User: The target is the CRISPR-associated endoribonuclease Cas2 from Thermovirga.
Target sequence: MRNKKEINTFIIYDVGQKRVPKVHKVLCSYMFWEQNSVFSGNISKGMLKKILYKLDVIIDTKCDCVYCYSLRYPYTLQVERWGKYSTRYSEIVRL
Starting binder sequence: DNYIMLDSYEPAGKASAKKEADHVFTITQPVEDEDGKKYLLTIDFEVDEKTGLPDIKSKQLKKLN

Structure prediction before any mutation:
Amino acid sequence: MRNKKEINTFIIYDVGQKRVPKVHKVLCSYMFWEQNSVFSGNISKGMLKKILYKLDVIIDTKCDCVYCYSLRYPYTLQVERWGKYSTRYSEIVRL
Amino acid sequence: DNYIMLDSYEPAGKASAKKEADHVFTITQPVEDEDGKKYLLTIDFEVDEKTGLPDIKSKQLKKLN
């Protein structure tokens, strides 16, 4: 498998209670459940895209948010946000 | 003199995360120095509700025996 670089990834969601079970089920299929709305995994960019696509079908962009944090070497945190603020956002924070 | 130079450490294991409170999170990452000594790096951060940007509140390095 070419270009399969895995990155320590954390997904945190803030979604309406009625959508939580579906979001949780999707994330449990691919990631480790840490607690509450926090999931972790060492996953490839392609796998992350697949996960986010599945979540996009479920969330209500009027009131839900999903945050994706990728821990990269040398020690930066790439942040991606998607949901109720309509603009997909990406930023890099040096630790 | 509580300065931590993270570039001197390499990742050495699986990272994990914990939600401490609304919008407050902790990441833990096992790391090694050049001599192979092991530590646990703990980063506490608070996230902005609108942007998701992490505001780093603390970095701690605890030596593992």
């Amino acid at each position: 498998m070419r270009n399969k670089k895995e990155i320590n990834t954390f997904i945190i969601y803030d979604v309406g209670q009625k959508r939580v079970p579906k979001v949780h089920k999707v994330l449990c299929s691919y990631m480790f459940w840490e607690q509450n709305s926090v999931f972790s995994g060492n996953i490839s960019k392609g796998m992350l895209k697949k996960i986010l696509y599945k979540l996009d079908v479920i969330i209500d962009t009027k009131c839900d948010c999903v945050y994706c944090y990728s821990l990269r070497y040398p020690y930066t945190l790439q942040v991606e946000r998607w949901g109720k603020y309509s603009t997909r956002y990406s930023e890099i924070v040096r630790l | 003199d509580n300065y931590i130079m993270l570039d001197s450490y390499e990742p050495a294991g699986k990272a994990s995360a914990k939600k401490e409170a609304d919008h407050v999170f902790t990441i833990t990452q096992p790391v090694e120095d050049e001599d192979g000594k092991k530590y646990l790096l703990t980063i506490d951060f608070e996230v902005d509700e609108k942007t998701g940007l992490p505001d780093i509140k603390s970095k701690q390095l605890k030596k593992l025996n």
Everything discussed here is computed, not measured: a model generated the bound structures, and the binding effects were predicted by scoring those interfaces. The first round tries I56M, in strand 4 of the binder. How does it do?

Model: Predicted affinity is lower, so the starting design remains the baseline. Ile56 lies against the target's Leu95. With Met56 the model settles on no placement it trusts, so there are no new contacts to read. Both side chains are hydrophobic, so a loss of greasy character can't be the reason; the difference in shape may matter.

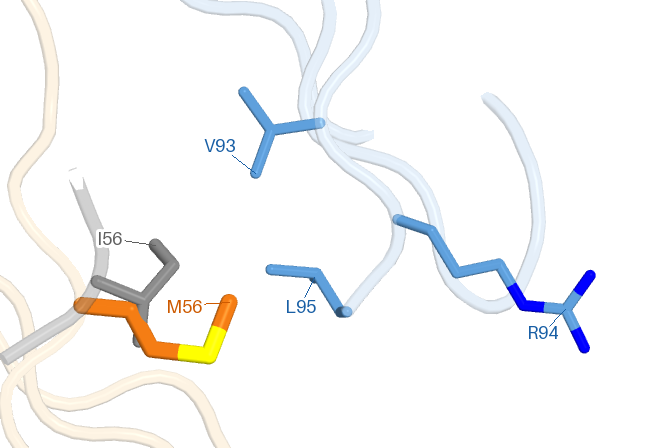
Close-up of I56M, with the old side chain gray, the new one orange, and the target's Val93, Arg94 and Leu95 blue. Throughout, dashed lines are the polar contacts of just the one model drawn; a bond that most other predictions lack is treated as absent in the text.

User: The next round changes two loop residues of the binder together, P11I + K50W. What happens?

Model: The pair gives a lower predicted affinity, and neither mutation is kept. In the baseline, Pro11 sits against the target's Tyr73, while Lys50 touches Tyr85 and its backbone hydrogen-bonds to Arg81. The model finds no reliable placement for the double mutant, so its contacts can't explain the drop. Nor can the loss be assigned to one mutation, since they were made together.

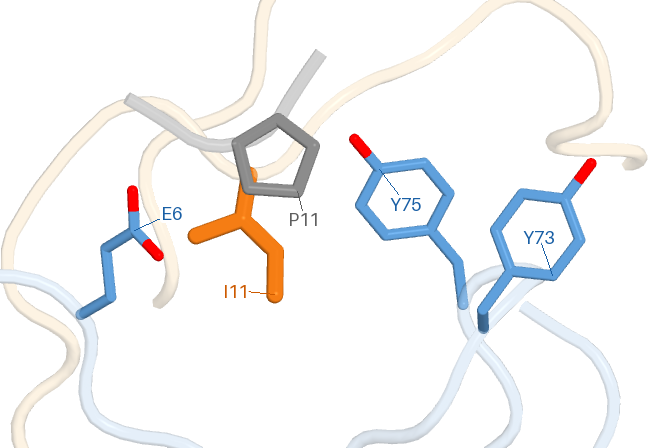
Close-up of P11I, with the target's Glu6, Tyr73 and Tyr75 drawn.

User: A15Y puts a large aromatic side chain in a binder loop where there was a tiny one. Does that change anything?

Model: Predicted affinity is about the same, so the baseline stands. Ala15 touches only the target's Asn8. Tyr15 reaches Asn8, Thr9 and Phe10, and its side chain hydrogen-bonds to the backbone of Thr9 and Phe10. The binder's Phe45 also comes to rest on Phe10. These extra contacts bring no predicted gain, perhaps because fixing a larger side chain in place has a cost of its own.

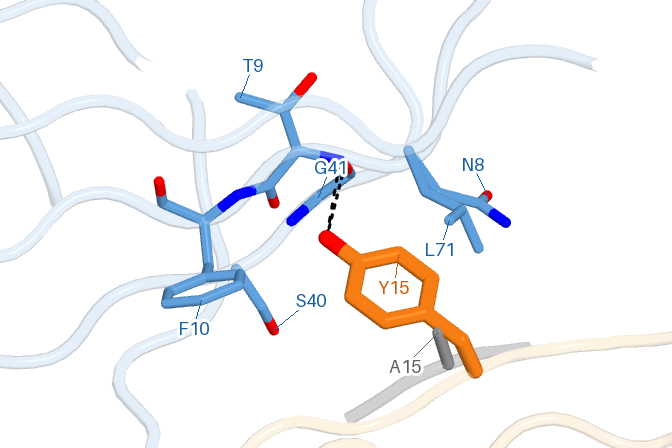
Close-up of A15Y, with the target's Asn8, Thr9, Phe10, Ser40, Gly41 and Leu71 drawn.

User: A17G goes the other way, removing a small side chain from strand 1 of the binder. What is the effect?

Model: There is no real change in predicted affinity, and Ala17 stays in the baseline. Ala17 rests on the target's Phe10, and its backbone hydrogen-bonds to Glu34. Gly17 only grazes Asn8, Phe10 and Glu34. Elsewhere, the binder's Phe45 gains Leu77 while Lys50 loses Tyr85. Ala is so small that it probably contributes little here, which would leave little to lose.

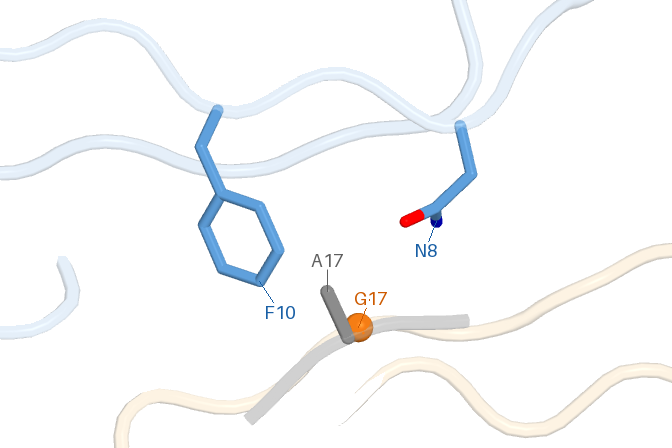
Close-up of A17G, with the old binder laid onto the new pose and the target's Asn8 and Phe10 drawn.

User: P54A is in strand 4 of the binder. How does the smaller residue fare?

Model: Predicted affinity falls, and Pro54 is retained. Pro54 lies against three hydrophobic residues of the target, Leu77, Val79 and Val93. The Ala54 variant has no pose the model is sure of, so the lost contacts can't be listed. A likely factor is size: Ala offers less hydrophobic surface to cover those three residues.

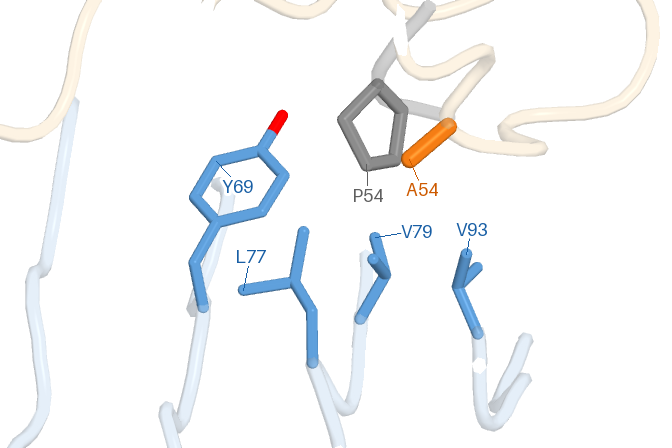
Close-up of P54A, with the target's Tyr69, Leu77, Val79 and Val93 drawn.

User: Two mutations in strand 2 of the binder come next, F25Y + Q29E. What do they do together?

Model: Together they give a higher predicted affinity, and the baseline now carries both. Tyr25 keeps the contacts Phe25 had, with the target's Ile12 and Val38. Gln29 hydrogen-bonds to Asn8; Glu29 does so too and adds a hydrogen bond to Tyr75. Away from both sites, the binder's Lys14 forms a salt bridge with the target's Glu34. The added polar contacts may help, but the round can't say which mutation deserves the credit.

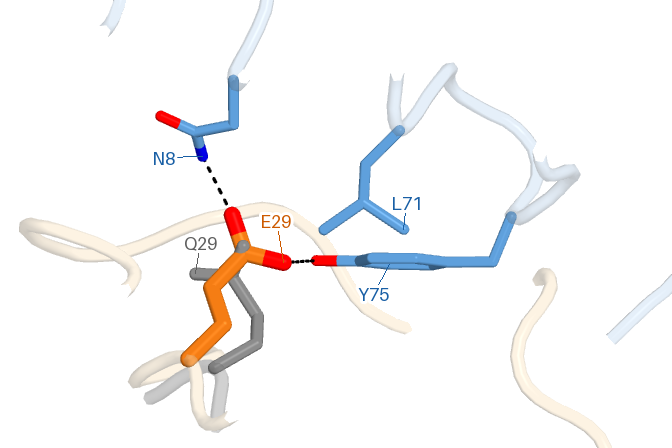
Close-up of Q29E, with the target's Asn8, Leu71 and Tyr75 drawn.

User: On that new baseline, L53E swaps a hydrophobic residue in strand 4 of the binder for an acidic one. What is the result?

Model: Predicted affinity is higher again, and Glu53 joins the baseline. Leu53 touches the target's Glu91. Glu53 lies against both Tyr89 and Glu91 and hydrogen-bonds to Tyr89. It also sits near the like charge of Glu91, which should count against it. Other binder residues shift as well: Ile27 and Phe45 reach Leu77, Val47 reaches Tyr69, and Tyr25 loses Val38. A polar side chain probably suits this spot because it can bond to Tyr89, which Leu cannot.

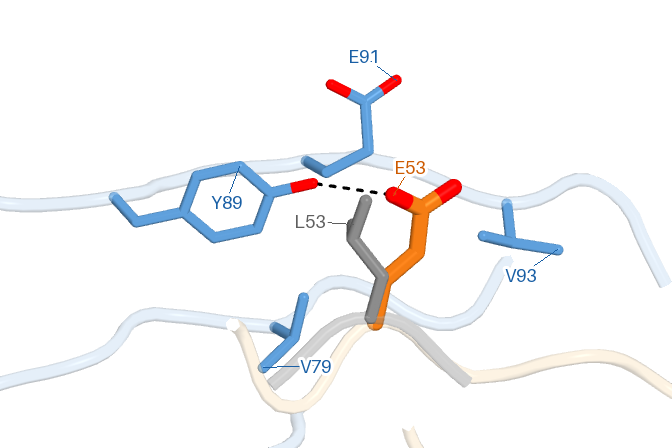
Close-up of L53E, with the target's Val79, Tyr89, Glu91 and Val93 drawn.

User: Back to position 54 of the binder, this time with P54R. How does a long, charged side chain do?

Model: Much lower predicted affinity, so Pro54 stays. In the current baseline it covers the target's Tyr69, Leu77, Val79 and Val93. With Arg54 the model no longer commits to a pose. The probable problem is a positive charge placed among mostly hydrophobic side chains.

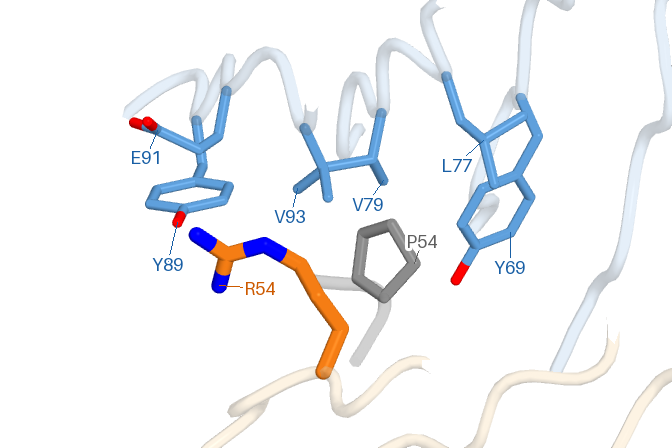
Close-up of P54R, with the variant laid onto the earlier design's pose and the target's Tyr69, Leu77, Val79, Tyr89, Glu91 and Val93 drawn.

User: What about L41H, in strand 3 of the binder?

Model: Predicted affinity is much lower, and Leu41 is kept. Both Leu41 and His41 rest against the target's Tyr75, so the direct contact survives. The losses are elsewhere in the binder: the backbone hydrogen bond from Lys50 to Tyr67, the contact of Thr51 with Tyr89, and the hydrogen bond of Glu53 to Tyr89. His is more polar than Leu, which may make it a poorer partner for the ring of Tyr75, though that alone doesn't account for such a large drop.

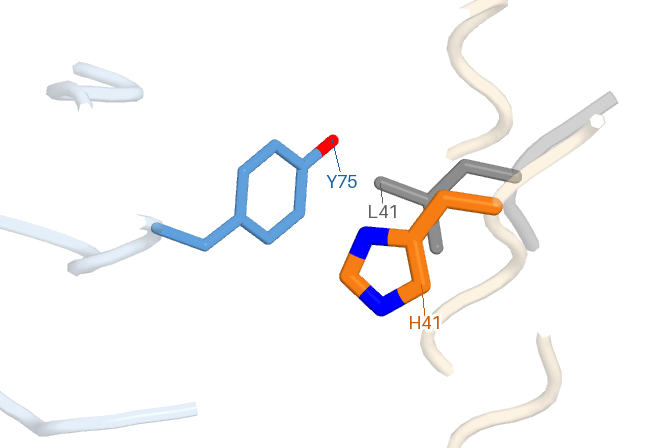
Close-up of L41H, with the target's Tyr75 drawn.

User: And L41N, at the same position?

Model: This one also lowers predicted affinity, though less severely, and the baseline is unchanged. Asn41 only brushes the target's Tyr75. The binder's Tyr9 picks up a contact with Tyr75, but Leu6 loses its own contact there, Pro11 leaves Tyr73, and Glu29 loses a hydrogen bond to Tyr73. As with His, a polar side chain has replaced a hydrophobic one facing Tyr75, and that is the likeliest common thread.

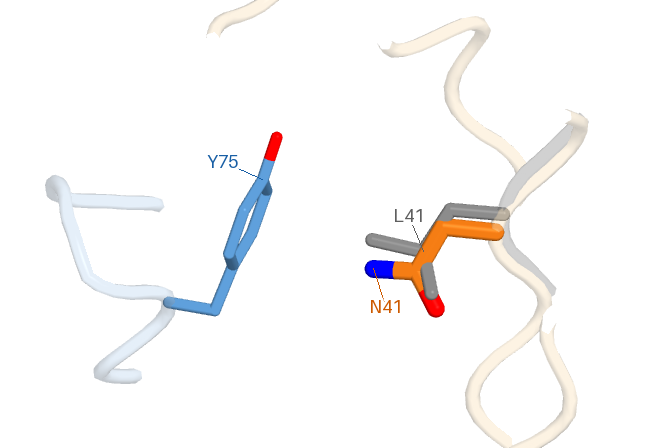
Close-up of L41N, with the target's Tyr75 drawn.

User: The next round pairs K18Q + E49D, one in strand 1 of the binder and one in a loop. Do these milder changes matter?

Model: Yes, predicted affinity is lower, and neither is carried forward. Residue 18 hardly meets the target's Gln35 either as Lys or as Gln. The backbone of Glu49 hydrogen-bonds to Tyr67, whereas Asp49 is left with only a faint contact there. Tyr25 regains Val38, without rescuing the result. The lost hydrogen bond is a plausible cause, but because the mutations were made together, K18Q can't be cleared.

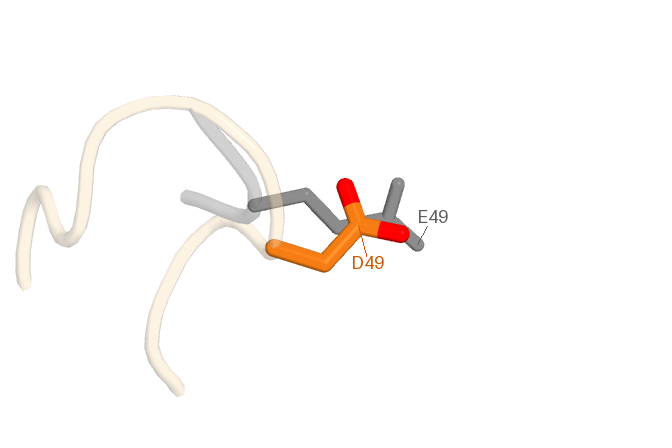
Close-up of E49D, where no target residue is near enough to be drawn.

User: Position 17 in strand 1 of the binder returns with A17M. What does a longer side chain do there?

Model: It raises predicted affinity, and Met17 enters the baseline. Ala17 touches the target's Phe10 and has a backbone hydrogen bond to Glu34. Met17 gives up that bond but reaches Phe10, Ile12, Val38 and Tyr69. Nearby, Glu10 now touches Tyr73, while Pro11 and Glu29 touch Tyr75. In exchange, Glu29 loses its hydrogen bond to Tyr73 and the backbone of Lys50 loses the one to Arg81. The gain probably comes from Met being long and hydrophobic enough to fill a greasy patch that Ala leaves mostly open.

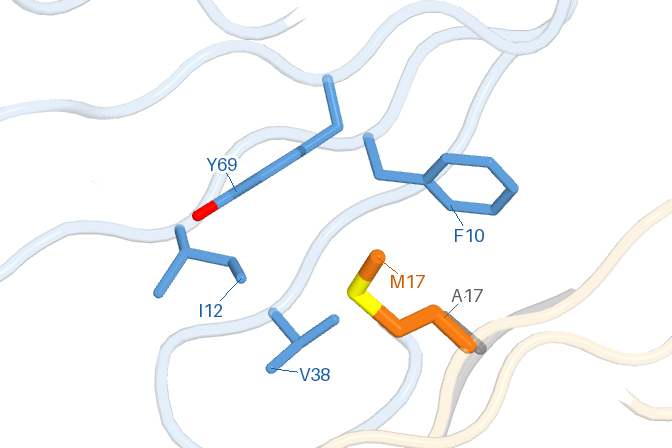
Close-up of A17M, with the target's Phe10, Ile12, Val38 and Tyr69 drawn.

User: With Met17 in place, L6F puts an aromatic ring in a binder loop. How does that turn out?

Model: Predicted affinity is much lower, so Leu6 remains. Leu6 touches both Tyr75 and Leu95 of the target; Phe6 keeps Tyr75 but loses Leu95. The binder's Glu10 also leaves Tyr73, and Pro11 and Glu29 leave Tyr75. Phe is just as hydrophobic in kind, so its bulkier, flat ring is the more likely trouble.

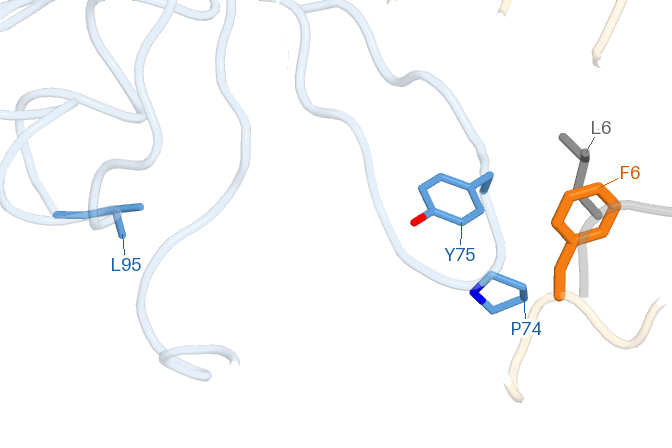
Close-up of L6F, with the target's Pro74, Tyr75 and Leu95 drawn.

User: K50Y revisits a binder loop position, now on its own. What changes?

Model: Very little: predicted affinity is about the same, and Lys50 stays in the baseline. With either residue, the side chain lies against the target's Tyr85 and the backbone hydrogen-bonds to Tyr67. Unchanged contacts fit an unchanged prediction, and the positive charge of Lys doesn't seem essential here.

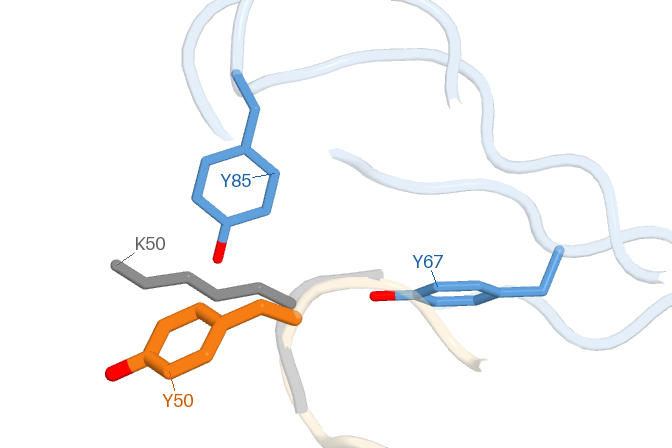
Close-up of K50Y, with the target's Tyr67 and Tyr85 drawn.

User: L6Y is another aromatic residue at position 6 of the binder, this one with a hydroxyl group. Does it do any better than Phe?

Model: No, predicted affinity is again much lower than the baseline's, and Leu6 is kept. Tyr6 holds on to the target's Tyr75 but, like Phe6, loses Leu95. The whole binder shifts in its modelled pose, Glu10 loses Tyr73, and Pro11 loses both Tyr73 and Tyr75. Two aromatic rings failing in the same way suggests that bulk is the problem, with or without a hydroxyl.

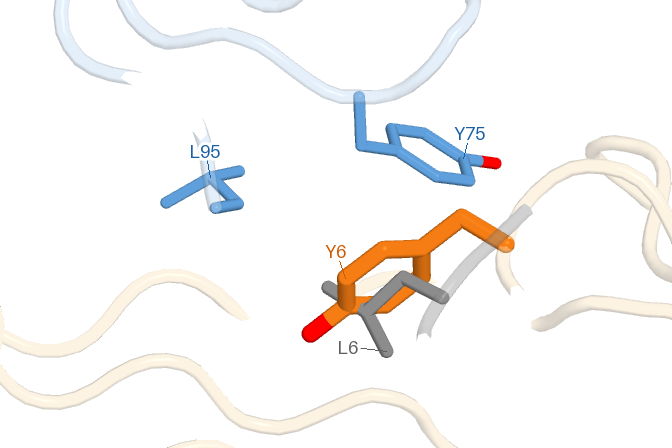
Close-up of L6Y, with the target's Tyr75 and Leu95 drawn.

User: Strand 2 of the binder changes at two places in Y25L + E29H. What is predicted?

Model: A much lower affinity, so Tyr25 and Glu29 both stay. Leu25 still touches the target's Ile12 and adds Tyr69. His29 touches Leu71 and Tyr75 and hydrogen-bonds to Tyr75, but the hydrogen bond Glu29 makes to Asn8 is gone. Pro11 also leaves Tyr75, and Lys14 leaves Phe32, while the backbone of Lys50 regains Arg81. The lost bond to Asn8 may contribute, but the two mutations can't be separated, and the contacts look too mixed to explain so large a fall.

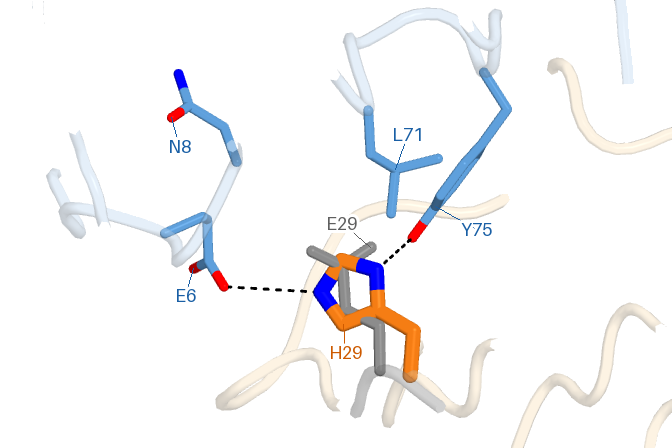
Close-up of E29H, with the target's Glu6, Asn8, Leu71 and Tyr75 drawn.

User: Y25W tests position 25 of the binder alone. What does the larger ring do?

Model: It makes predicted affinity much lower, and the baseline keeps Tyr25. Tyr25 touches the target's Ile12; Trp25 touches Ile12 and Val38. On contacts alone, Trp should look no worse, so they don't explain the result. Its extra size may be hard to accommodate, but that is only a guess.

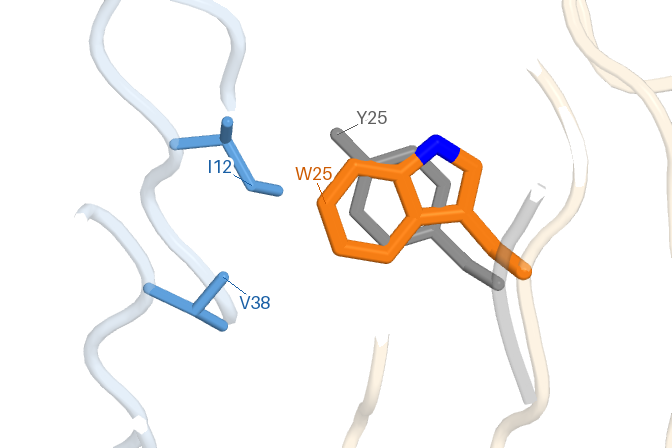
Close-up of Y25W, with the target's Ile12 and Val38 drawn.

User: So which design comes out on top overall?

Model: The best is the one reached with A17M, which combines F25Y, Q29E, L53E and A17M. Its predicted affinity is much higher than the starting design's.
Final binder sequence: DNYIMLDSYEPAGKASMKKEADHVYTITEPVEDEDGKKYLLTIDFEVDEKTGEPDIKSKQLKKLN

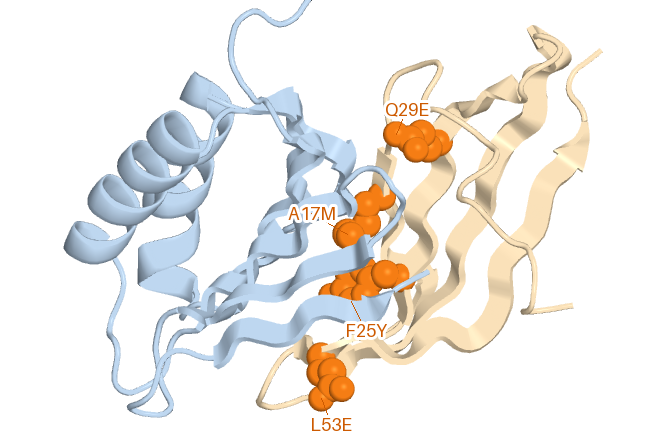
The whole final complex, with the target pale blue, the binder pale orange, and the side chains that differ from the start shown as orange spheres.

User: What does this target want from a binder, then?

Model: The predictions favor hydrophobic side chains of the right shape over the target's greasy surface, with polar groups only where they find a partner. At position 17, a long, flexible hydrophobic residue such as Met suits Phe10, Ile12, Val38 and Tyr69; Ala and Gly do too little. Position 6 favors Leu, which meets both Tyr75 and Leu95, over Phe or Tyr. Position 41 also favors Leu against Tyr75, over His or Asn. Pro54 covers Tyr69, Leu77, Val79 and Val93 better than the smaller Ala or the charged Arg. Ile56, near Val93 and Leu95, is preferred to Met, for reasons the contacts don't show.

Among polar positions, Glu53 is the clearest case: its hydrogen bond to Tyr89 seems to outweigh its closeness to Glu91. Glu29 bonds to Asn8 and Tyr75 and looks useful, but it was only ever changed along with position 25. Tyr25 does better than Trp, while its edge over Phe or Leu is unproven for the same reason. Glu49, whose backbone bonds to Tyr67, is worth keeping, though its one test also changed Lys18.

Positions 15 and 50 are more forgiving: Tyr is tolerated at each, with no predicted gain. The main things to avoid are polar residues facing Tyr75 from position 41, charge at position 54, and bulky rings at position 6. More contacts aren't a goal in themselves, since Tyr15 and Trp25 both add some without raising predicted affinity.